Nanobody variants against a Streptomyces SDR family oxidoreductase

Target, the oxidoreductase or possibly one domain of it: MTAPPLSGLRAVVTGGASGIGLAVARMLDAHGVAVAVLDRNADAVPGTLTALRADVGDDASVREAVGAAAATLGGIDILVNNAGIGAAGTVEDNPDDQWHDVLDVNVLGVVRTTRAALPPL

Starting nanobody, numbered sequentially along the chain: QVQLVESGGGLVQAGGSLRLSCTASGRTSGITAVAWFRQAPGKERDRVSAIVLNTGSSWYHDSVKGRFTISRDNAKNTVYLQMNSLKPEDTAVYYCAALDSSRRSRGGELNYWGQGTQVTVSS

Computed backbone of the complex, before any changes:
């Protein structure tokens, strides 16, 4: 096969500088997908992948990064919402503002990223 | 208002090199990405390479990977495309285009375009 089934598609992976996100980004890249990684730690992204600094908790940051990813890749076909944070501890020890942070990143972060990506999708 | 001016095109033999420049002027502070396109006669315009200005991260079309290098000099508001190991198939008018993130754009649409510079690669 000279052209894999995914070749030529363009993907954005949030939280792609490490862990599962990076593994996803590398797998997509190996299948011929043009991949942009959005991460707070853009410097940790391997040089073979397109890196954009983004904080999914910040709507302006997400709009700028998703727009630049779309402009760089020529559009977006795939969005992987992988960015997230956890709250260590027990229910009785974690204050409400910590839970608000988790919901903001893990839930609203998906909304922000998806909203920004709708025009190029 | 942003104006983009390409330079560095010309005639070169196959296997040779050229360096294109794209210099931005005007209200450039919102420019976050720059891309190079090329259009050969009778063909559609193709994206060749792009760079994210604040990270330096770059993208290349498979047909130019390993031969072309995009780079930036933010102090001069200039993006470069170093084209090595040129082939006759690289013959085209090359355009630079820029994204202004302070403006709305539609999926992959770039806000500003240069007038183009001709690159001709002879056998």
């Amino acid at each position: 096969m000279t052209a894999p089934p995914l070749s030529g598609l363009r993907a954005v992976v949030t939280g792609g500088a490490s862990g599962i996100g990076l593994a996803v980004a590398r797998m997509l890249d190996a299948h011929g997908v043009a991949v942009a990684v959005l991460d707070r730690n853009a410097d940790a992204v391997p040089g073979t992948l397109t890196a954009l600094r983004a904080d999914v908790g910040d709507d302006a940051s997400v709009r700028e990064a998703v727009g630049a990813a779309a402009a760089t890749l020529g559009g977006i076909d795939i969005l992987v919402n992988n960015a997230g944070i956890g709250a260590a501890g027990t229910v009785e020890d974690n204050p409400d503002d910590q839970w608000h942070d988790v919901l903001d990143v893990n839930v609203l972060g998906v909304v922000r990223t998806t909203r920004a990506a709708l025009p190029p999708l | 208002q942003v104006q983009l001016v390409e330079s560095g095109g010309g005639l070169v033999q196959a296997g040779g090199s050229l360096r294109l420049s794209c210099t931005a002027s005007g209200r450039t502070s919102g420019i976050t990405a720059v891309a190079w396109f090329r259009q050969a006669p009778g063909k559609e315009r193709d994206r060749v390479s792009a760079i994210v200005l604040n990270t330096g991260s770059s993208w290349y079309h498979d047909s130019v990977k390993g031969r072309f290098t995009i780079s930036r000099d933010n102090a001069k508001n200039t993006v470069y495309l170093q084209m090595n190991s040129l082939k006759p198939e690289d013959t085209a008018v090359y355009y630079c285009a820029a994204l202004d993130s302070s403006r709305r754009s539609r999926g992959g649409e770039l806000n500003y375009w240069g007038q183009g510079t001709q690159v001709t690669v002879s056998s």

Every structure and binding outcome here came from prediction, and nothing was measured.

The mutant p.Val52Thr + p.Ser101Arg appeared detrimental to predicted binding. In the starting binder, CDR2 Val52 had rested against target Leu52, and CDR3 Ser101 against target Glu64. Threonine made a hydrophobic contact more polar, while arginine offered Glu64 an opposite charge, but the mutant could not be placed reliably.

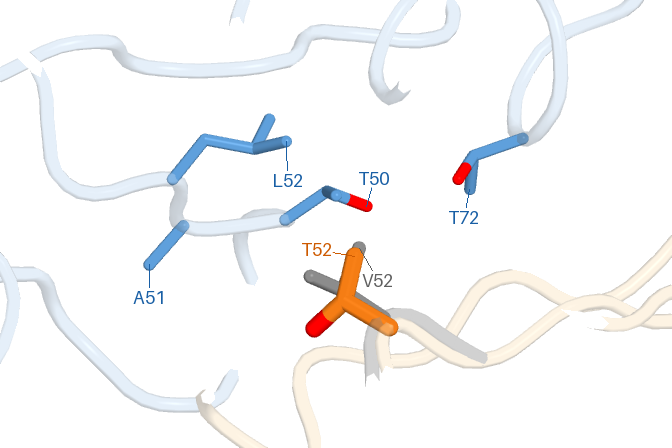
Binder p.Val52Thr overlaid on the earlier pose near target Leu52 and Thr72, with the old side chain gray, the new one orange and target residues blue. Only one of the repeated predictions is pictured each time, with dashes for its possible hydrogen bonds; the text goes by what most predictions agree on, which may be fewer bonds.

By the model's reckoning, p.Ser57Asp + p.Gly107Leu was a far weaker binder than the incumbent. CDR2 Ser57 had lain against target Thr50 and Ala51, hydrogen bonding to the Ala51 backbone, while CDR3 Gly107 only grazed target Pro119 and Pro120. No clear pose emerged. Aspartate may have been unable to replace the serine hydroxyl along that strand.

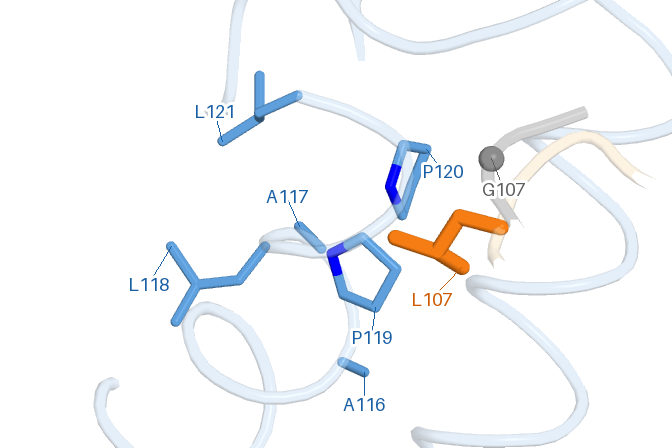
Binder p.Gly107Leu overlaid on the earlier pose near target Ala117, Pro119 and Pro120.

The pair p.Ser58Ala + p.Arg106Asp was a probable large impairment. CDR2 Ser58 had merely brushed target Thr50, and CDR3 Arg106 had no lasting contact. One swap removed a hydroxyl and the other reversed a charge, but the contacts did not explain why the pose became uncertain.

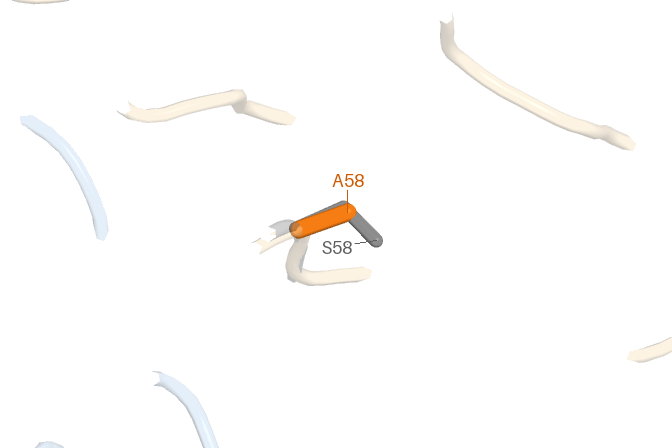
Binder p.Ser58Ala overlaid on the earlier pose, with no target residue close enough to draw.

With p.Ser101Pro + p.Gly107Ala, binding was likely to be much poorer. Proline removed the hydroxyl beside target Glu64, and both swaps restricted the CDR3 backbone, which may have hindered its fit. The model settled on no arrangement.

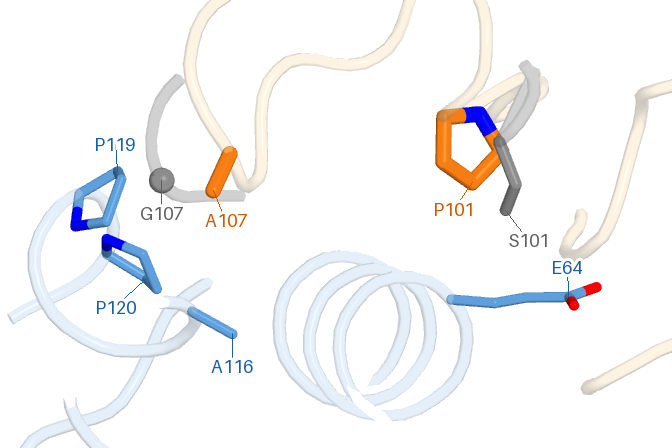
Binder p.Ser101Pro + p.Gly107Ala overlaid on the earlier pose near target Glu64, Pro119 and Pro120.

For p.Gly30Ser + p.Ser101Pro, predicted binding deteriorated sharply, again without a dependable pose. CDR1 Gly30 had made no consistent contact, so suspicion fell on the recurring proline at the site facing target Glu64, although it was never tested alone.

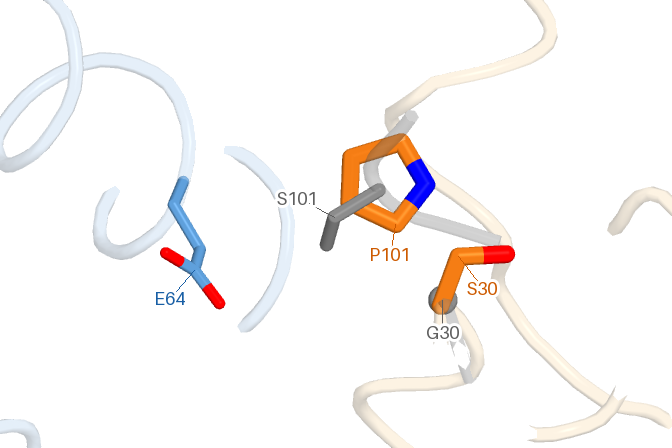
Binder p.Gly30Ser + p.Ser101Pro overlaid on the earlier pose near target Glu64.

The combination p.Ser101Leu + p.Gly108Pro appeared strongly detrimental in the model. Leucine put a hydrophobic group where serine had met target Glu64, and proline stiffened a CDR3 position that had skimmed target Ala70 and Ala71. Either could have unsettled the pose.

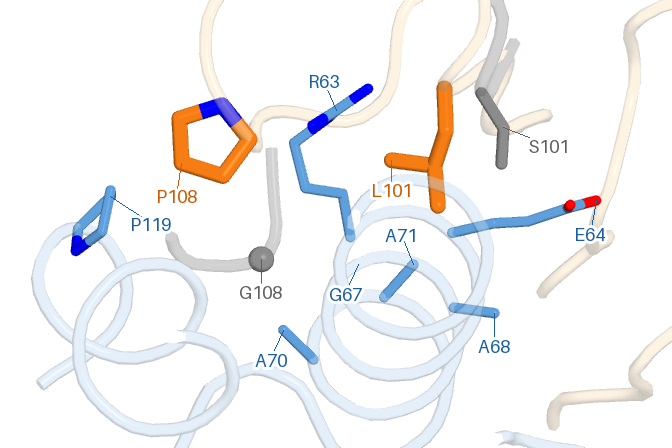
Binder p.Ser101Leu + p.Gly108Pro overlaid on the earlier pose near target Glu64, Ala70 and Ala71.

The model rated p.Ser101Tyr + p.Leu110Ile a much weaker binder than the incumbent. Tyrosine kept a hydroxyl, but on a ring perhaps too large for the spot beside target Glu64. Isoleucine shifted the branching of CDR3 Leu110, which had leaned on target Ala71. The new contacts remained unresolved.

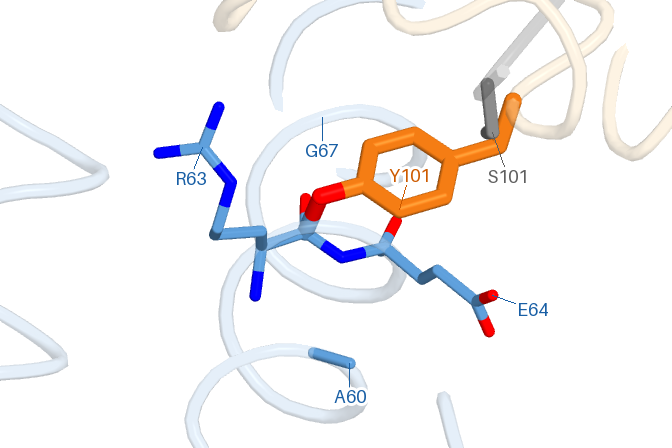
Binder p.Ser101Tyr near target Arg63, Glu64 and Gly67.

A severe impairment was probable for p.Ala33His + p.Gly107Lys. CDR1 Ala33 had just reached target Thr72, and Gly107 had been at the edge of target Pro119 and Pro120. No trustworthy pose formed, possibly because larger polar side chains suited these mostly nonpolar surroundings badly.

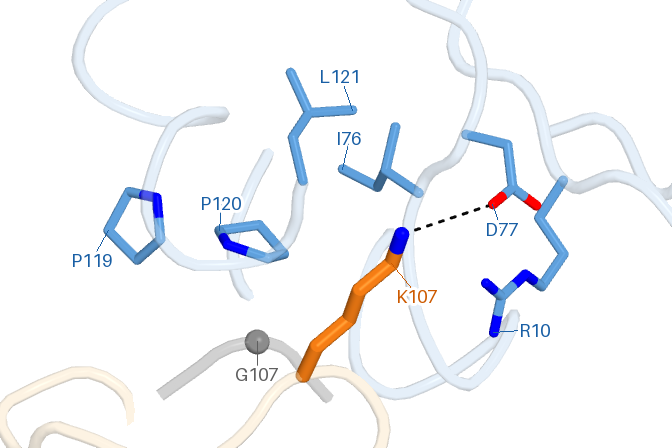
Binder p.Gly107Lys near target Ile76, Asp77, Pro119 and Pro120.

Binding was likely to be far poorer with p.Val52Glu + p.Leu99Thr. Binder Val52 had covered target Leu52, and CDR3 Leu99 had covered Ala68 and Ala71 on the target helix. Making both hydrophobic contacts polar plausibly explained the lack of a defined complex.

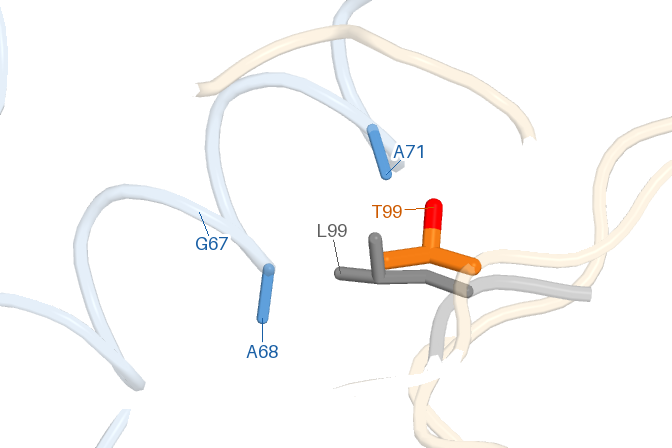
Binder p.Leu99Thr near target Gly67, Ala68 and Ala71.

With p.Ala33His + p.Leu99Gln, computed binding fell steeply and the pose was doubtful. Target Ala68 and Ala71, formerly under Leu99, had no side-chain groups to satisfy a glutamine amide, though histidine beside the same helix could equally have been responsible.

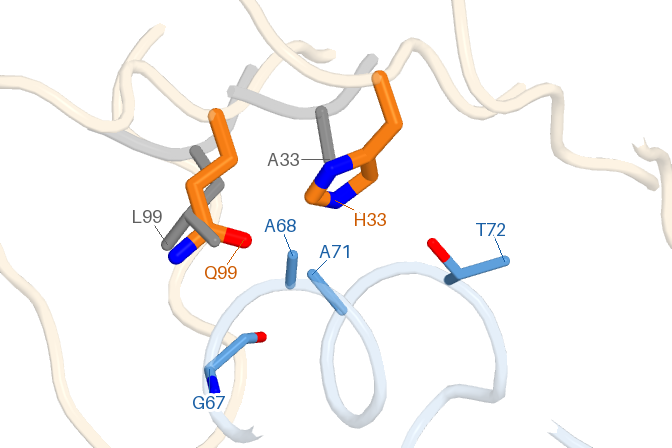
Binder p.Ala33His + p.Leu99Gln near target Ala68, Ala71 and Thr72.

The mutant p.Ala50Leu + p.Leu99Ile appeared inconsequential for predicted binding, although its pose differed. CDR2 position 50 moved from target Thr72 to Ala68, while position 99 left target Ala68 and Ala71 for Thr72. The helix thus kept hydrophobic partners, which may explain the draw. The starting design remained the incumbent.

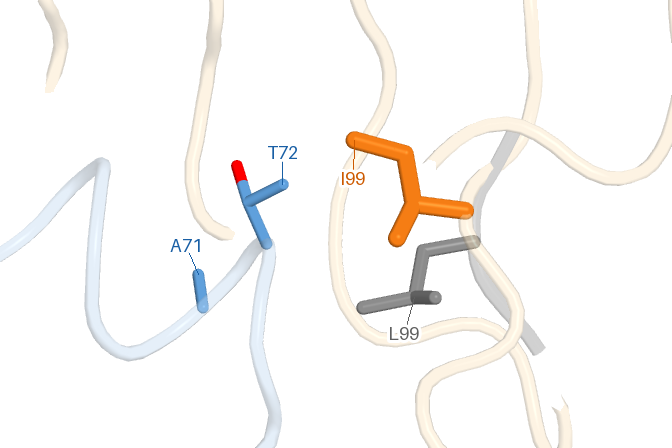
Binder p.Leu99Ile near target Ala71 and Thr72, with the old binder overlaid on the new pose.

By the model's reckoning, p.Ala33Val + p.Thr55Ile was a far stronger binder, and it became the incumbent. Where Ala33 had only grazed target Thr72, valine sat against target Ala68 and Ala71. CDR2 Thr55 gave up its hydrogen bond to the target Ala51 backbone, and isoleucine instead nestled against Ala51 and Leu52. Elsewhere, binder Trp59 gained contact with target Thr72, and binder Ser101 a hydrogen bond to target Glu64. Binder Thr32, Ser57 and Leu110 lost their packing against target Glu64, Thr50 and Ala71, respectively. Added hydrophobic cover on helix and strand seemed to outweigh the losses, but neither swap could be credited alone.

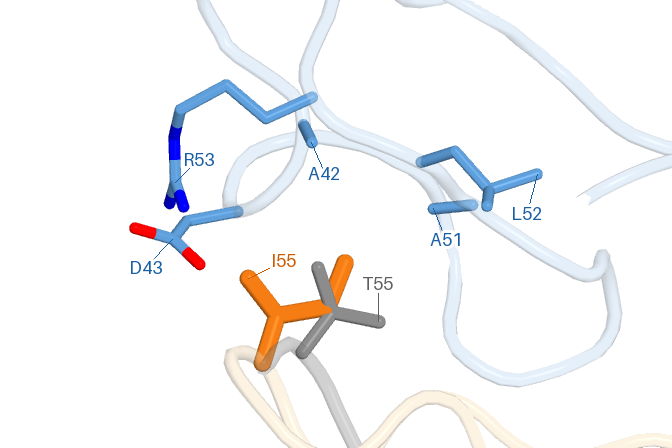
Binder p.Thr55Ile near target Ala51, Leu52 and Arg53.

On that background, p.Val52Phe + p.Ser101Asn was a probable major impairment, with no convincing pose. Phenylalanine may have been too bulky for valine's place against target Leu52, and asparagine may not have reproduced serine's hydrogen bond and close fit to target Glu64.

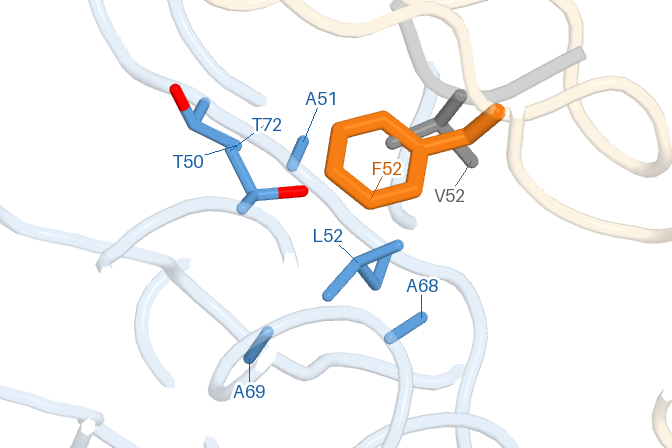
Binder p.Val52Phe near target Leu52, Ala68 and Thr72.

With p.Leu99Phe + p.Gly107Ile, binding was likely to be better, and both swaps joined the incumbent. Phenylalanine kept leucine's contacts with target Ala68 and Ala71 and added Gly67, where the absence of a side chain presumably left room for a ring. Isoleucine replaced glycine's glancing contact with the target prolines by packing against target Ala70 and Ala117. The gain came despite losing the hydrogen bond from binder Ser101 to target Glu64. Leucine and alanine at 107 had fared badly, but with other partner swaps and an earlier incumbent, so hydrophobicity there was no guarantee.

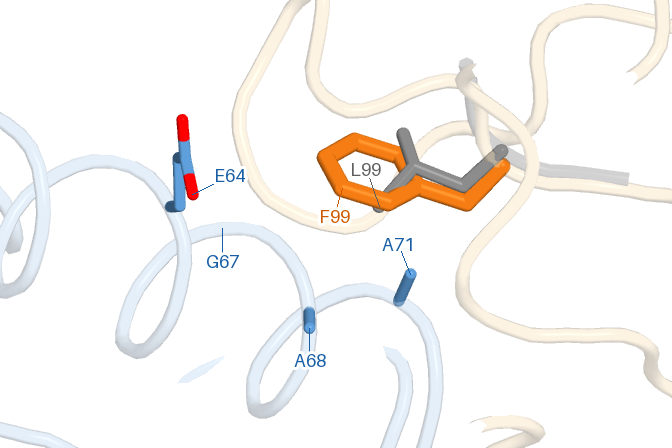
Binder p.Leu99Phe near target Gly67, Ala68 and Ala71.

For p.Asn54Asp + p.Ser58Ala, predicted binding held steady, and neither swap was kept. CDR2 Asn54 had hardly reached target Arg53, whereas aspartate formed a salt bridge with it, perhaps offset by the cost of shedding water. Binder position 58 retained its hydrogen bond to target Thr50, which ran through the backbone and needed no hydroxyl. This tolerance cast suspicion on p.Arg106Asp in the earlier pairing, though the backgrounds differed.

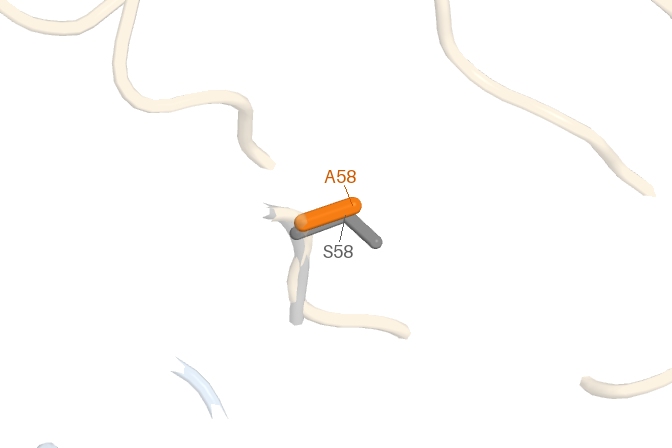
Binder p.Ser58Ala, with no target residue near enough to draw.

The best design overall carried p.Ala33Val + p.Thr55Ile + p.Leu99Phe + p.Gly107Ile and was predicted to bind far better than the start, with moderate confidence in its interface.

Final sequence: QVQLVESGGGLVQAGGSLRLSCTASGRTSGITVVAWFRQAPGKERDRVSAIVLNIGSSWYHDSVKGRFTISRDNAKNTVYLQMNSLKPEDTAVYYCAAFDSSRRSRIGELNYWGQGTQVTVSS

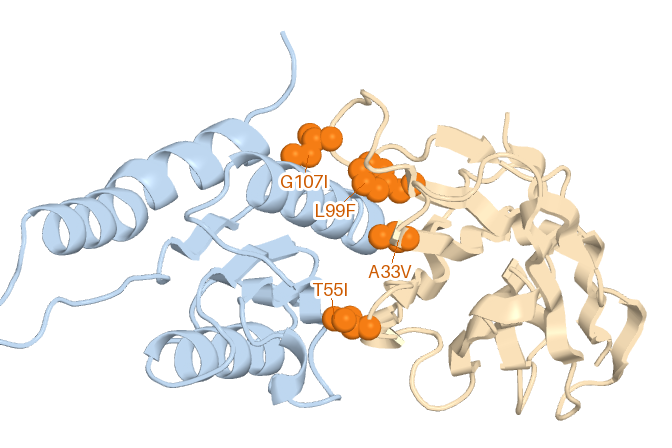
The whole final complex, with the target pale blue, the binder pale orange and the side chains changed from the start as orange spheres.

The predictions favored hydrophobic cover over the target's small helical residues: binder Val33 on Ala68, Phe99 on Gly67, Ala68 and Ala71, Ile107 on Ala70 and Ala117, and Ala50 on Thr72. Binder Trp59 spanned target Ala34, Thr72 and Leu73, while framework Arg47 met target Leu73 and hydrogen bonded to the Ala71 backbone. Along the target strand, they favored aliphatic side chains, binder Val52 on Leu52 and Ile55 on Ala51, beside hydrogen bonds from binder Ser57 to the Ala51 backbone and from the binder Ser58 backbone to Thr50.

They disfavored mutants with polar residues at binder 52 or 99, an aromatic at 52, histidine at 33, aspartate at 57 or 106, lysine at 107 or proline in CDR3, and a salt bridge to target Arg53 brought no evident gain. Every mutant replacing binder Ser101 also fared worse, although that serine had no firm contact in the final model. All swaps came in pairs, so these preferences remained inferences about individual positions.